Engineer: What is the target?

Analyst: It is a LuxR-family regulatory protein from Fodinibius, possibly just one domain of it.

Engineer: And the site?

Analyst: It is a mostly helical surface, with a few loop residues, that mixes hydrophobic and charged side chains.

Engineer: The target sequence is: MDREQKSSNQPSEKYTQALLKLSSREGEVLKLIIEDKTTSEIANDLHLSVRTIENHRYRICKKLNLRGRGALKRWIENVKSSTS

The starting antibody Fv, numbered sequentially along each chain, is: VH: DVQLQESGPSLVKPSQTLSLTCSVTGDSDDFFKWSWIRKFPGNRLEYMGFVDDDGGTVYNPSLKSRISITRDTSKNQYYLDLNSVTTEDTATYYCANNNPYYWGQGTLVTVSA VL: DIVLTQSPATLSVTPGNSVSLSCRASQSVLFFVHWYQQKSHESPRLLIKYQLVLDSGIPSRFSGSGSGTDFTLSINSVETEDFGMYFCQQSLSRLFTFGGGTKLEIK

Predicted complex (target, then binder):
């Protein structure tokens, strides 16, 4: 039962499983970060405060089990490189 | 356990405004984007846009400034207004949620003189 | 806009055979692709999320592969209930877009 066929996209499976943990709002913010938008740009685009966007970033990091400065940026870079 | 249902006119005259309502029932704890999608004759799907829980909107540029999507959270409803319609707006209209994982049954709207 | 091009437009197959449906994006959408089936007189039904994750209740004969700009939906041993339209959709951009569809029909 727990022995599945190997996925040809093992890194992609890891990232899709992580995305399933995010709320729809958190996913929206993450997609804008993936598009290289800054916190200020995201706040402007969504008509929210910078503090609100920072709270979403914190929750994303917590749900993805990412710690330390730059961890989310590195996670995103790994996602982009794994799909090239 | 989530149901979306479109309602509104099935026939609209050119130059008028097409107005549709989506009624939502069931559990919606993680619904964020409240979308309208249409399918033209010939099976082409067009994502029209959404309104989110914060009142933000994103609209398909092909609809120019003709489209408005709004919601009434107290009634668990959201709405499509498409003004200045032409026969090219004849389509089956669906309301949908999120990416869009949940779809209504669809309603055919014919634009004819 | 991110354009999704599906090919072929029509695919004729004898039940029991396997098929692959193609979806190509005009720019990278990473793995933010979803697949839908639409049978006559029905609403679209979600099959696969994020290119890899089968939605609940979808048979294991359906699978997805690819990433970036080139995506494939595979159906192993097509059954008569599988005939209909198939659409890919990207969700990386805030403005979602759909492919033009592939009609799967009996040969």
């Amino acid at each position: 039962m727990d022995r599945e066929q190997k996925s040809s996209n093992q890194p992609s499976e890891k990232y899709t499983q992580a995305l399933l943990k995010l709320s729809s709002r958190e996913g929206e913010v993450l997609k804008l970060i993936i598009e290289d938008k800054t916190t200020s740009e995201i706040a402007n685009d969504l008509h929210l405060s910078v503090r609100t966007i920072e709270n979403h970033r914190y929750r994303i990091c917590k749900k993805l089990n990412l710690r330390g400065r730059g961890a989310l940026k590195r996670w995103i870079e790994n996602v982009k490189s794994s799909t090239s | 356990d989530v149901q979306l249902q479109e309602s509104g006119p099935s026939l609209v005259k050119p130059s008028q405004t097409l107005s549709l309502t989506c009624s939502v029932t069931g559990d919606s704890d993680d619904f964020f984007k409240w979308s309208w999608i249409r399918k033209f004759p010939g099976n082409r799907l067009e994502y029209m846009g959404f309104v989110d829980d914060d009142g933000g909107t994103v609209y398909n540029p092909s609809l120019k400034s003709r489209i408005s999507i709004t919601r009434d959270t107290s009634k668990n409803q959201y709405y499509l207004d498409l003004n200045s319609v032409t026969t090219e707006d004849t389509a089956t209209y669906y309301c949908a949620n999120n990416n869009p994982y949940y779809w209504g049954q669809g309603t055919l709207v014919t634009v004819s003189a | 806009d991110i354009v999704l091009t599906q090919s072929p437009a029509t695919l004729s197959v004898t039940p029991g055979n396997s098929v692959s449906l193609s979806c190509r994006a005009s720019q990278s959408v990473l793995f933010f692709v979803h697949w839908y089936q639409q049978k006559s007189h029905e609403s679209p039904r979600l099959l696969i999320k994020y290119q890899l994750v089968l939605d609940s209740g979808i048979p294991s004969r359906f699978s997805g592969s690819g990433s970036g700009t080139d995506f494939t939906l595979s159906i192993n041993s097509v059954e008569t209930e599988d005939f209909g339209m198939y659409f890919c959709q990207q969700s990386l951009s805030r403005l979602f877009t759909f492919g033009g569809g592939t009609k799967l029909e009996i040969k």

Analyst: All structures and outcomes here are a model's predictions, and none is a laboratory measurement. Each variant is compared with the working design, the best one so far.

Engineer: What does heavy N99K do?

Analyst: It leaves the score about level, so it is not kept. In CDR-H3, the asparagine only grazes target K31. The lysine rests against target S24, but heavy F32 loses contact with target E28, so the changes may cancel.

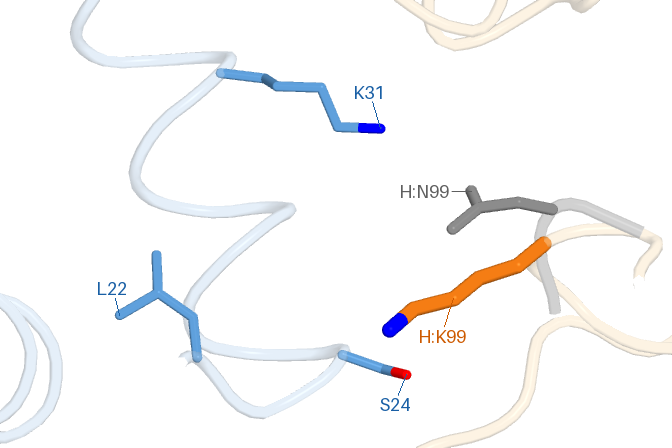
Heavy N99K is shown near target L22, S24 and K31, with the old side chain gray, the new one orange and target residues blue. In every panel, a dashed line is a polar contact in that particular model; the text goes by what most predictions agree on, which may be fewer bonds.

Engineer: How about heavy D53W, in CDR-H2?

Analyst: That swap is predicted to weaken binding. The aspartate forms a salt bridge with target R25, which a bulky, neutral tryptophan cannot replace. The model cannot place this variant reliably, so its new contacts are unknown.

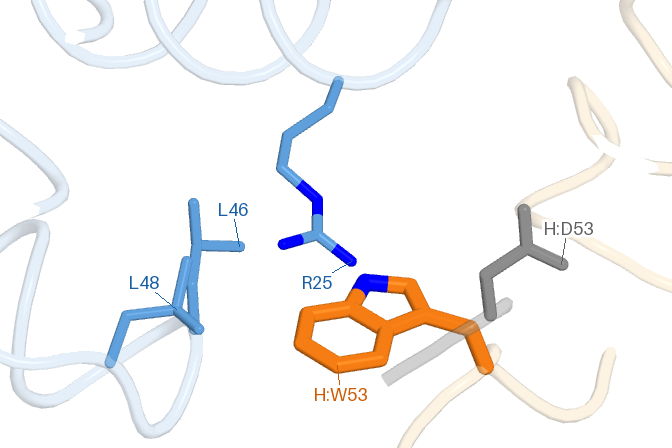
Heavy D53W is shown with target R25, L46 and L48.

Engineer: And heavy D53Q with light L30G?

Analyst: The pair is strongly disfavored by the calculation. Glutamine lacks the charge that pairs with target R25, and glycine removes a CDR-L1 side chain lying against target I34, K80 and T83. Either loss could matter, and the modelled complex is too uncertain to say more.

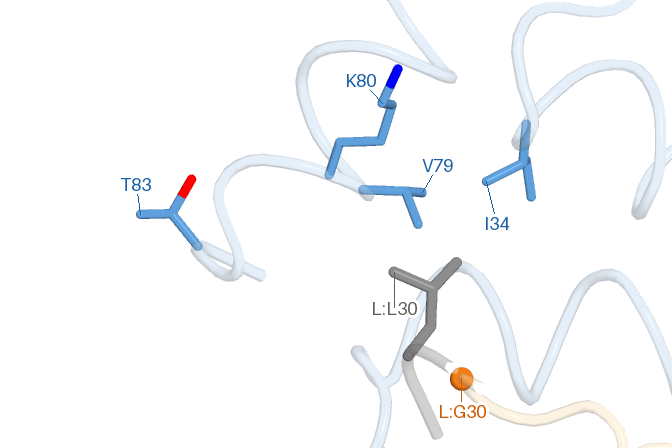
Light L30G is shown with target I34, V79, K80 and T83.

Engineer: What happens with heavy D52F/D54N?

Analyst: This variant is superior by the score and becomes the working design. In CDR-H2, D52 has no stable contact, and D54 only brushes target R25 and L48. Now F52 packs against target L46 and H47, while N54 hydrogen-bonds to their backbone and leans on H47. Gripping this patch seems to outweigh losing the salt bridge from light R94 to target E28, though neither swap can be credited alone.

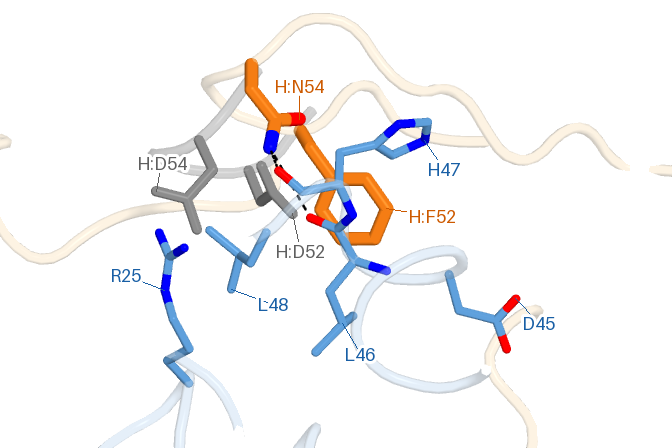
Heavy D52F/D54N is shown with target R25, D45, L46, H47 and L48.

Engineer: What about light S28Y, in CDR-L1?

Analyst: By the model, it is less likely to bind. The serine just reaches target T83, and the much larger tyrosine only skims T83 and S84. The contacts do not explain the decline.

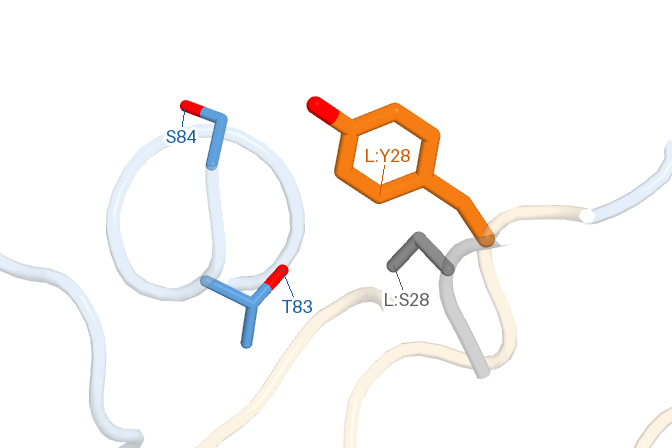
Light S28Y is shown with target T83 and S84.

Engineer: How does light L52F fare?

Analyst: Predicted binding is essentially unchanged, and the leucine stays. This CDR-L2 position trades packing on target E13 and T16 for packing on S12 and T16. Light Q51 loses its hydrogen bond to target S12, and heavy N54 its packing on target H47. The ring appears to rearrange contacts for no net gain.

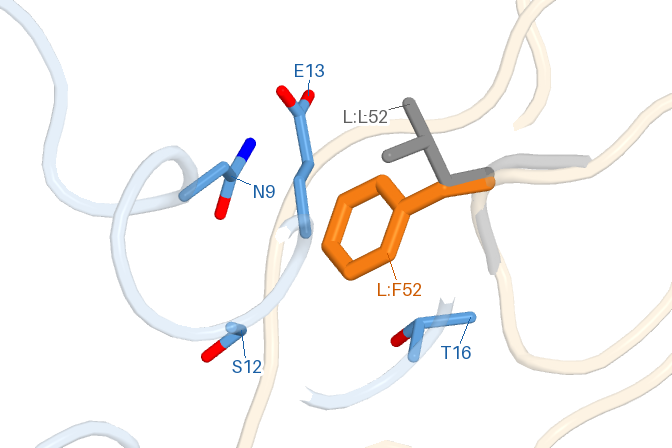
Light L52F is shown with target N9, S12, E13 and T16.

Engineer: And heavy N98I, in CDR-H3?

Analyst: It is predicted to strengthen binding and joins the working design. The asparagine hydrogen-bonds to target S24 in the starting design, but by now only grazes it, as does the isoleucine. The contacts leave the gain unexplained, though a nonpolar side chain may support the loop better.

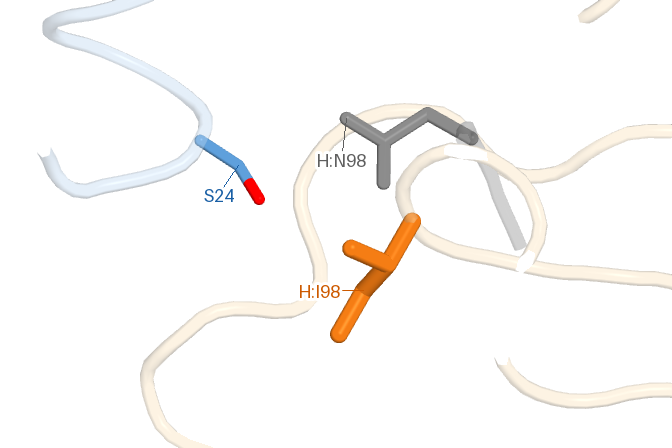
Heavy N98I is shown with target S24.

Engineer: What comes of heavy K33I, in CDR-H1?

Analyst: The calculation disfavors it. Isoleucine keeps the packing on target E28 but gives up the salt bridge to it. Heavy D30 also loses a hydrogen bond to the backbone of target S24, while the heavy N99 backbone gains one to that residue. Pairing with E28 seems worth the lysine's closeness to the like-charged target K31.

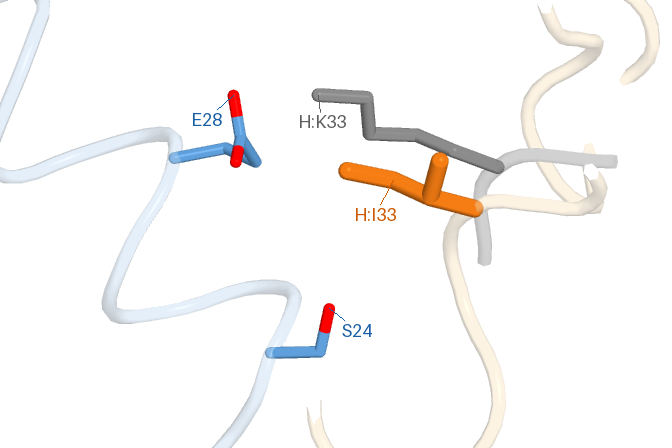
Heavy K33I is shown with target S24 and E28.

Engineer: How about heavy V58Y with light F96Y?

Analyst: Together they are inferior by the score. Neither residue at heavy 58 holds a contact. In CDR-L3, the phenylalanine brushes target K31, and the tyrosine brushes E28 as well. The cost may lie elsewhere: heavy D53 loses its salt bridge to target R25, and heavy D30 loses packing on target S23 and a hydrogen bond to the S24 backbone.

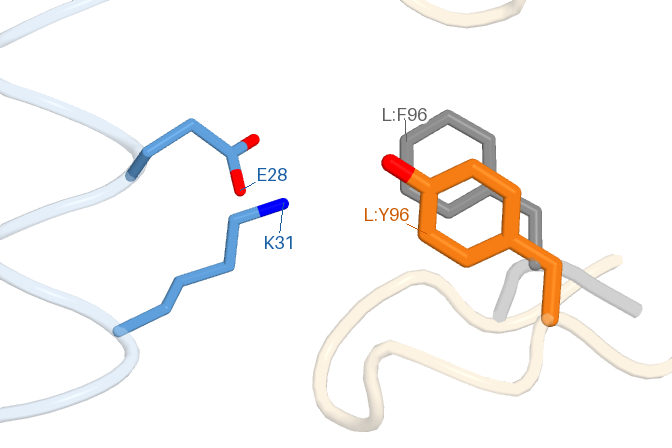
Light F96Y is shown with target E28 and K31.

Engineer: And heavy T57P with light V53I?

Analyst: Binding is predicted to weaken. Heavy 57 skims target H47 and light 53 packs on target L20, both before and after. Light L52 picks up target Q10, but heavy D30, F32 and D53 lose interactions with target S24, E28 and R25, respectively. Proline might distort CDR-H2, though the pairing leaves that uncertain.

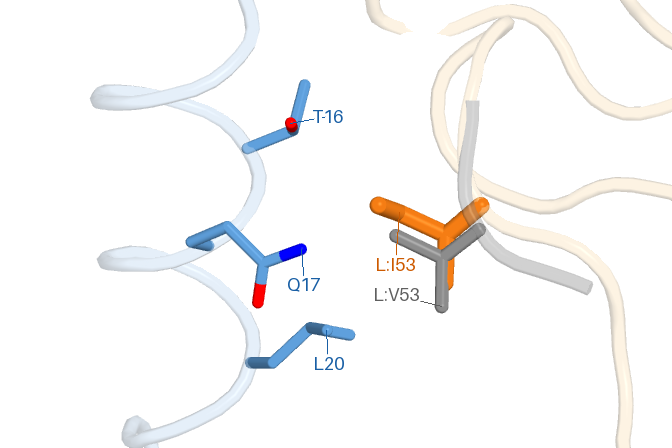
Light V53I is shown with target T16, Q17 and L20.

Engineer: What about light V33L/V53I?

Analyst: The calculation has no real preference, so neither swap is kept. Light 33 stays out of contact, while I53 adds target T16 to its packing on L20. The heavy N99 backbone gains a hydrogen bond to target S24, and heavy D30 slips off target S23. Isoleucine looks tolerable here, which casts suspicion on the proline in the previous variant.

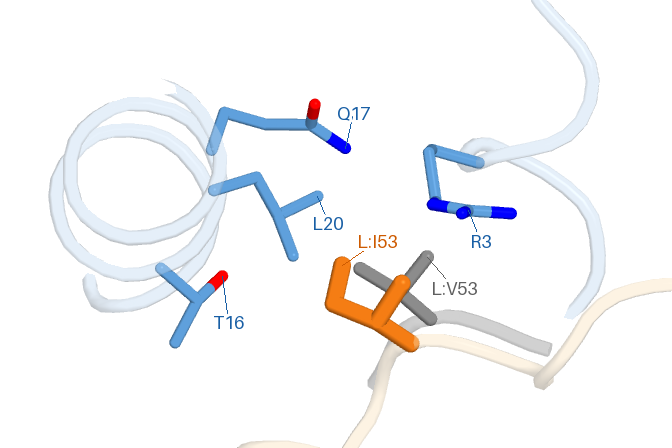
Light V53I is shown with target R3, T16, Q17 and L20.

Engineer: How does heavy D29I/T57P do?

Analyst: The model makes it less likely to bind. Heavy 29 has no lasting contact either way, and position 57 loses its faint touch on target H47. Heavy D30 lets go of target S23 and loses backbone-mediated hydrogen bonds with S24, though heavy N99 gains one. Either swap could be unsettling the loops indirectly.

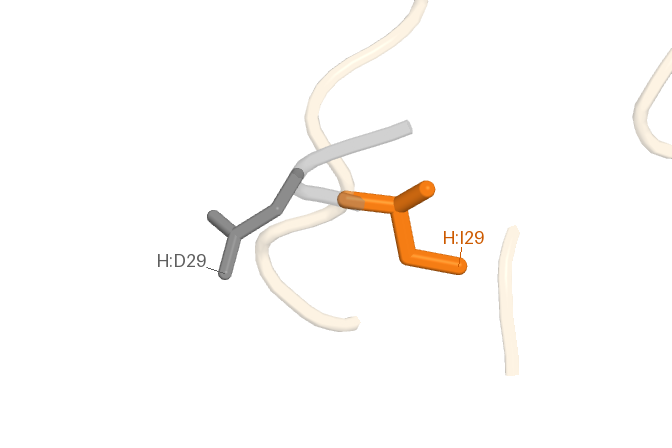
Heavy D29I is shown, with no target residue close enough to draw.

Engineer: And heavy F52W with light L30H?

Analyst: The score rates this combination inferior. Tryptophan keeps target L46 but exchanges H47 for E28. Histidine keeps target K80 and packs on and hydrogen-bonds to T83, but abandons I34. Light G68 also gains a backbone hydrogen bond with T83. The new polar contacts may not repay the lost packing on H47 and I34.

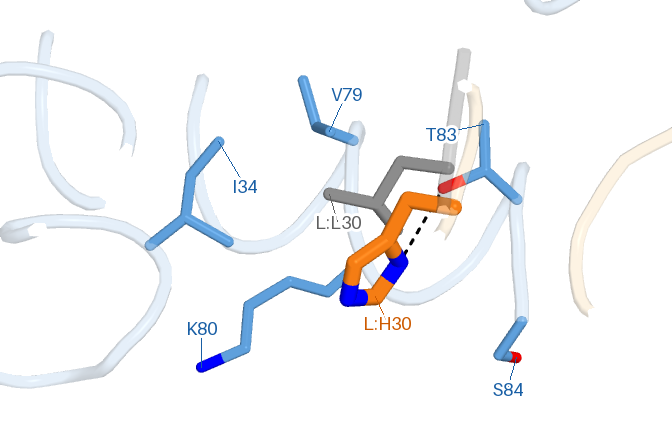
Light L30H is shown with target I34, V79, K80, T83 and S84.

Engineer: What does light L52S/R94H give?

Analyst: It is predicted to weaken binding sharply. Leucine packs on target E13 and T16, whereas the small serine scarcely reaches T16. In CDR-L3, the arginine by now only brushes target E28, L32 and D45, and histidine settles against L32. Lost leucine packing is a plausible cause, but removing a positive charge near acidic residues could also contribute.

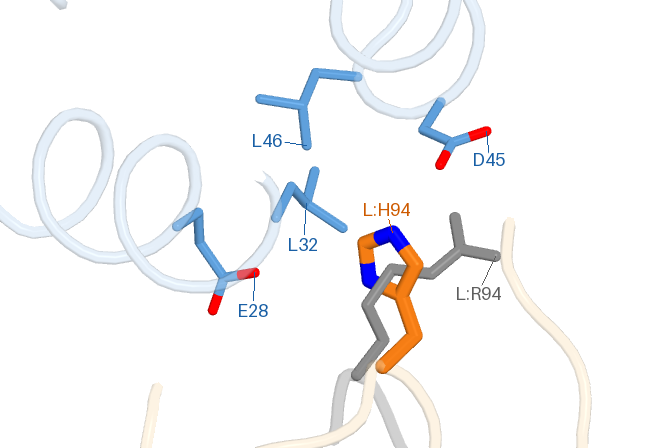
Light R94H is shown with target E28, L32, D45 and L46.

Engineer: How about heavy F32D, in CDR-H1?

Analyst: This swap is disfavored by the calculation. The ring spans target S24, R25 and E28. Aspartate keeps S24, hydrogen-bonds to it and forms a salt bridge with R25. Yet heavy D53 loses its own bridge to R25, and heavy D30 loses backbone-mediated bonds with S24. The new charge seems to displace existing interactions while sacrificing the ring's broad contact.

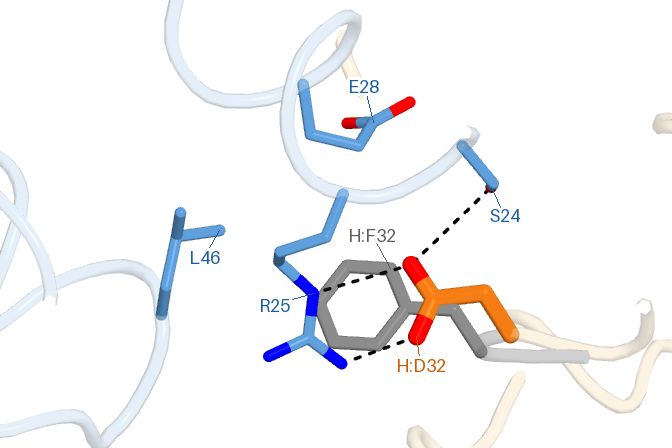
Heavy F32D is shown with target S24, R25, E28 and L46.

Engineer: And heavy F32G/K33L?

Analyst: That variant is far less likely to bind, by the model. Glycine hardly reaches target S24, and leucine packs on S24 and E28 without a salt bridge. Heavy D30 and N54 lose hydrogen bonds to target S24 and L46, respectively, although light S67 gains one to target T83. Losing both ring and charge probably explains the drop, in line with the single swaps at these positions.

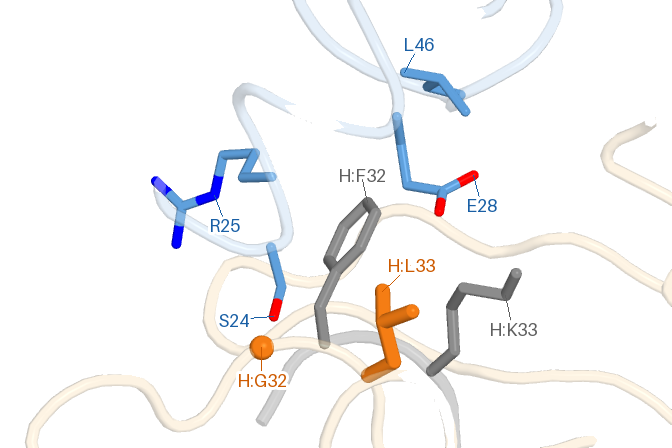
Heavy F32G/K33L is shown with target S24, R25, E28 and L46.

Engineer: Which design is best overall?

Analyst: The one carrying heavy D52F/D54N/N98I, with the light chain unchanged. It is far superior to the start by the score, and its predicted interface is confident.

Its sequence is: VH: DVQLQESGPSLVKPSQTLSLTCSVTGDSDDFFKWSWIRKFPGNRLEYMGFVFDNGGTVYNPSLKSRISITRDTSKNQYYLDLNSVTTEDTATYYCANINPYYWGQGTLVTVSA VL: DIVLTQSPATLSVTPGNSVSLSCRASQSVLFFVHWYQQKSHESPRLLIKYQLVLDSGIPSRFSGSGSGTDFTLSINSVETEDFGMYFCQQSLSRLFTFGGGTKLEIK

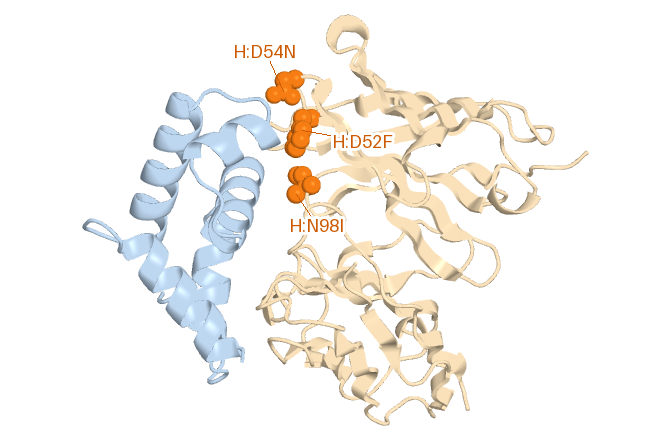
The final complex shows the target in pale blue, the binder in pale orange and the side chains that differ from the start as orange spheres.

Engineer: So what does this target want from a binder?

Analyst: On the heavy chain, the predictions favor an aromatic ring at 32 across target S24, R25 and E28, a positive charge at 33 for E28, and a negative one at 53 for R25, with D30 hydrogen-bonding to S24. They also favor F52 and N54 together against target L46 and H47, and isoleucine over asparagine at 98.

On the light chain, the modelled interface relies mainly on hydrophobic and aromatic side chains. L30, F31 and F32 cover target Y15, L19, I34, V79 and K80, while Y50, L52 and V53 lie along the target helix from E13 to L20. Of these, F31, F32 and Y50 are never varied.

The predictions argue against removing the charges at heavy 33 and 53 or shrinking heavy F32. From paired swaps only, they also caution against proline at heavy 57 and small or polar replacements for light L30 and L52. An added hydrogen bond or salt bridge is not reliably favored when existing contacts are lost along with it.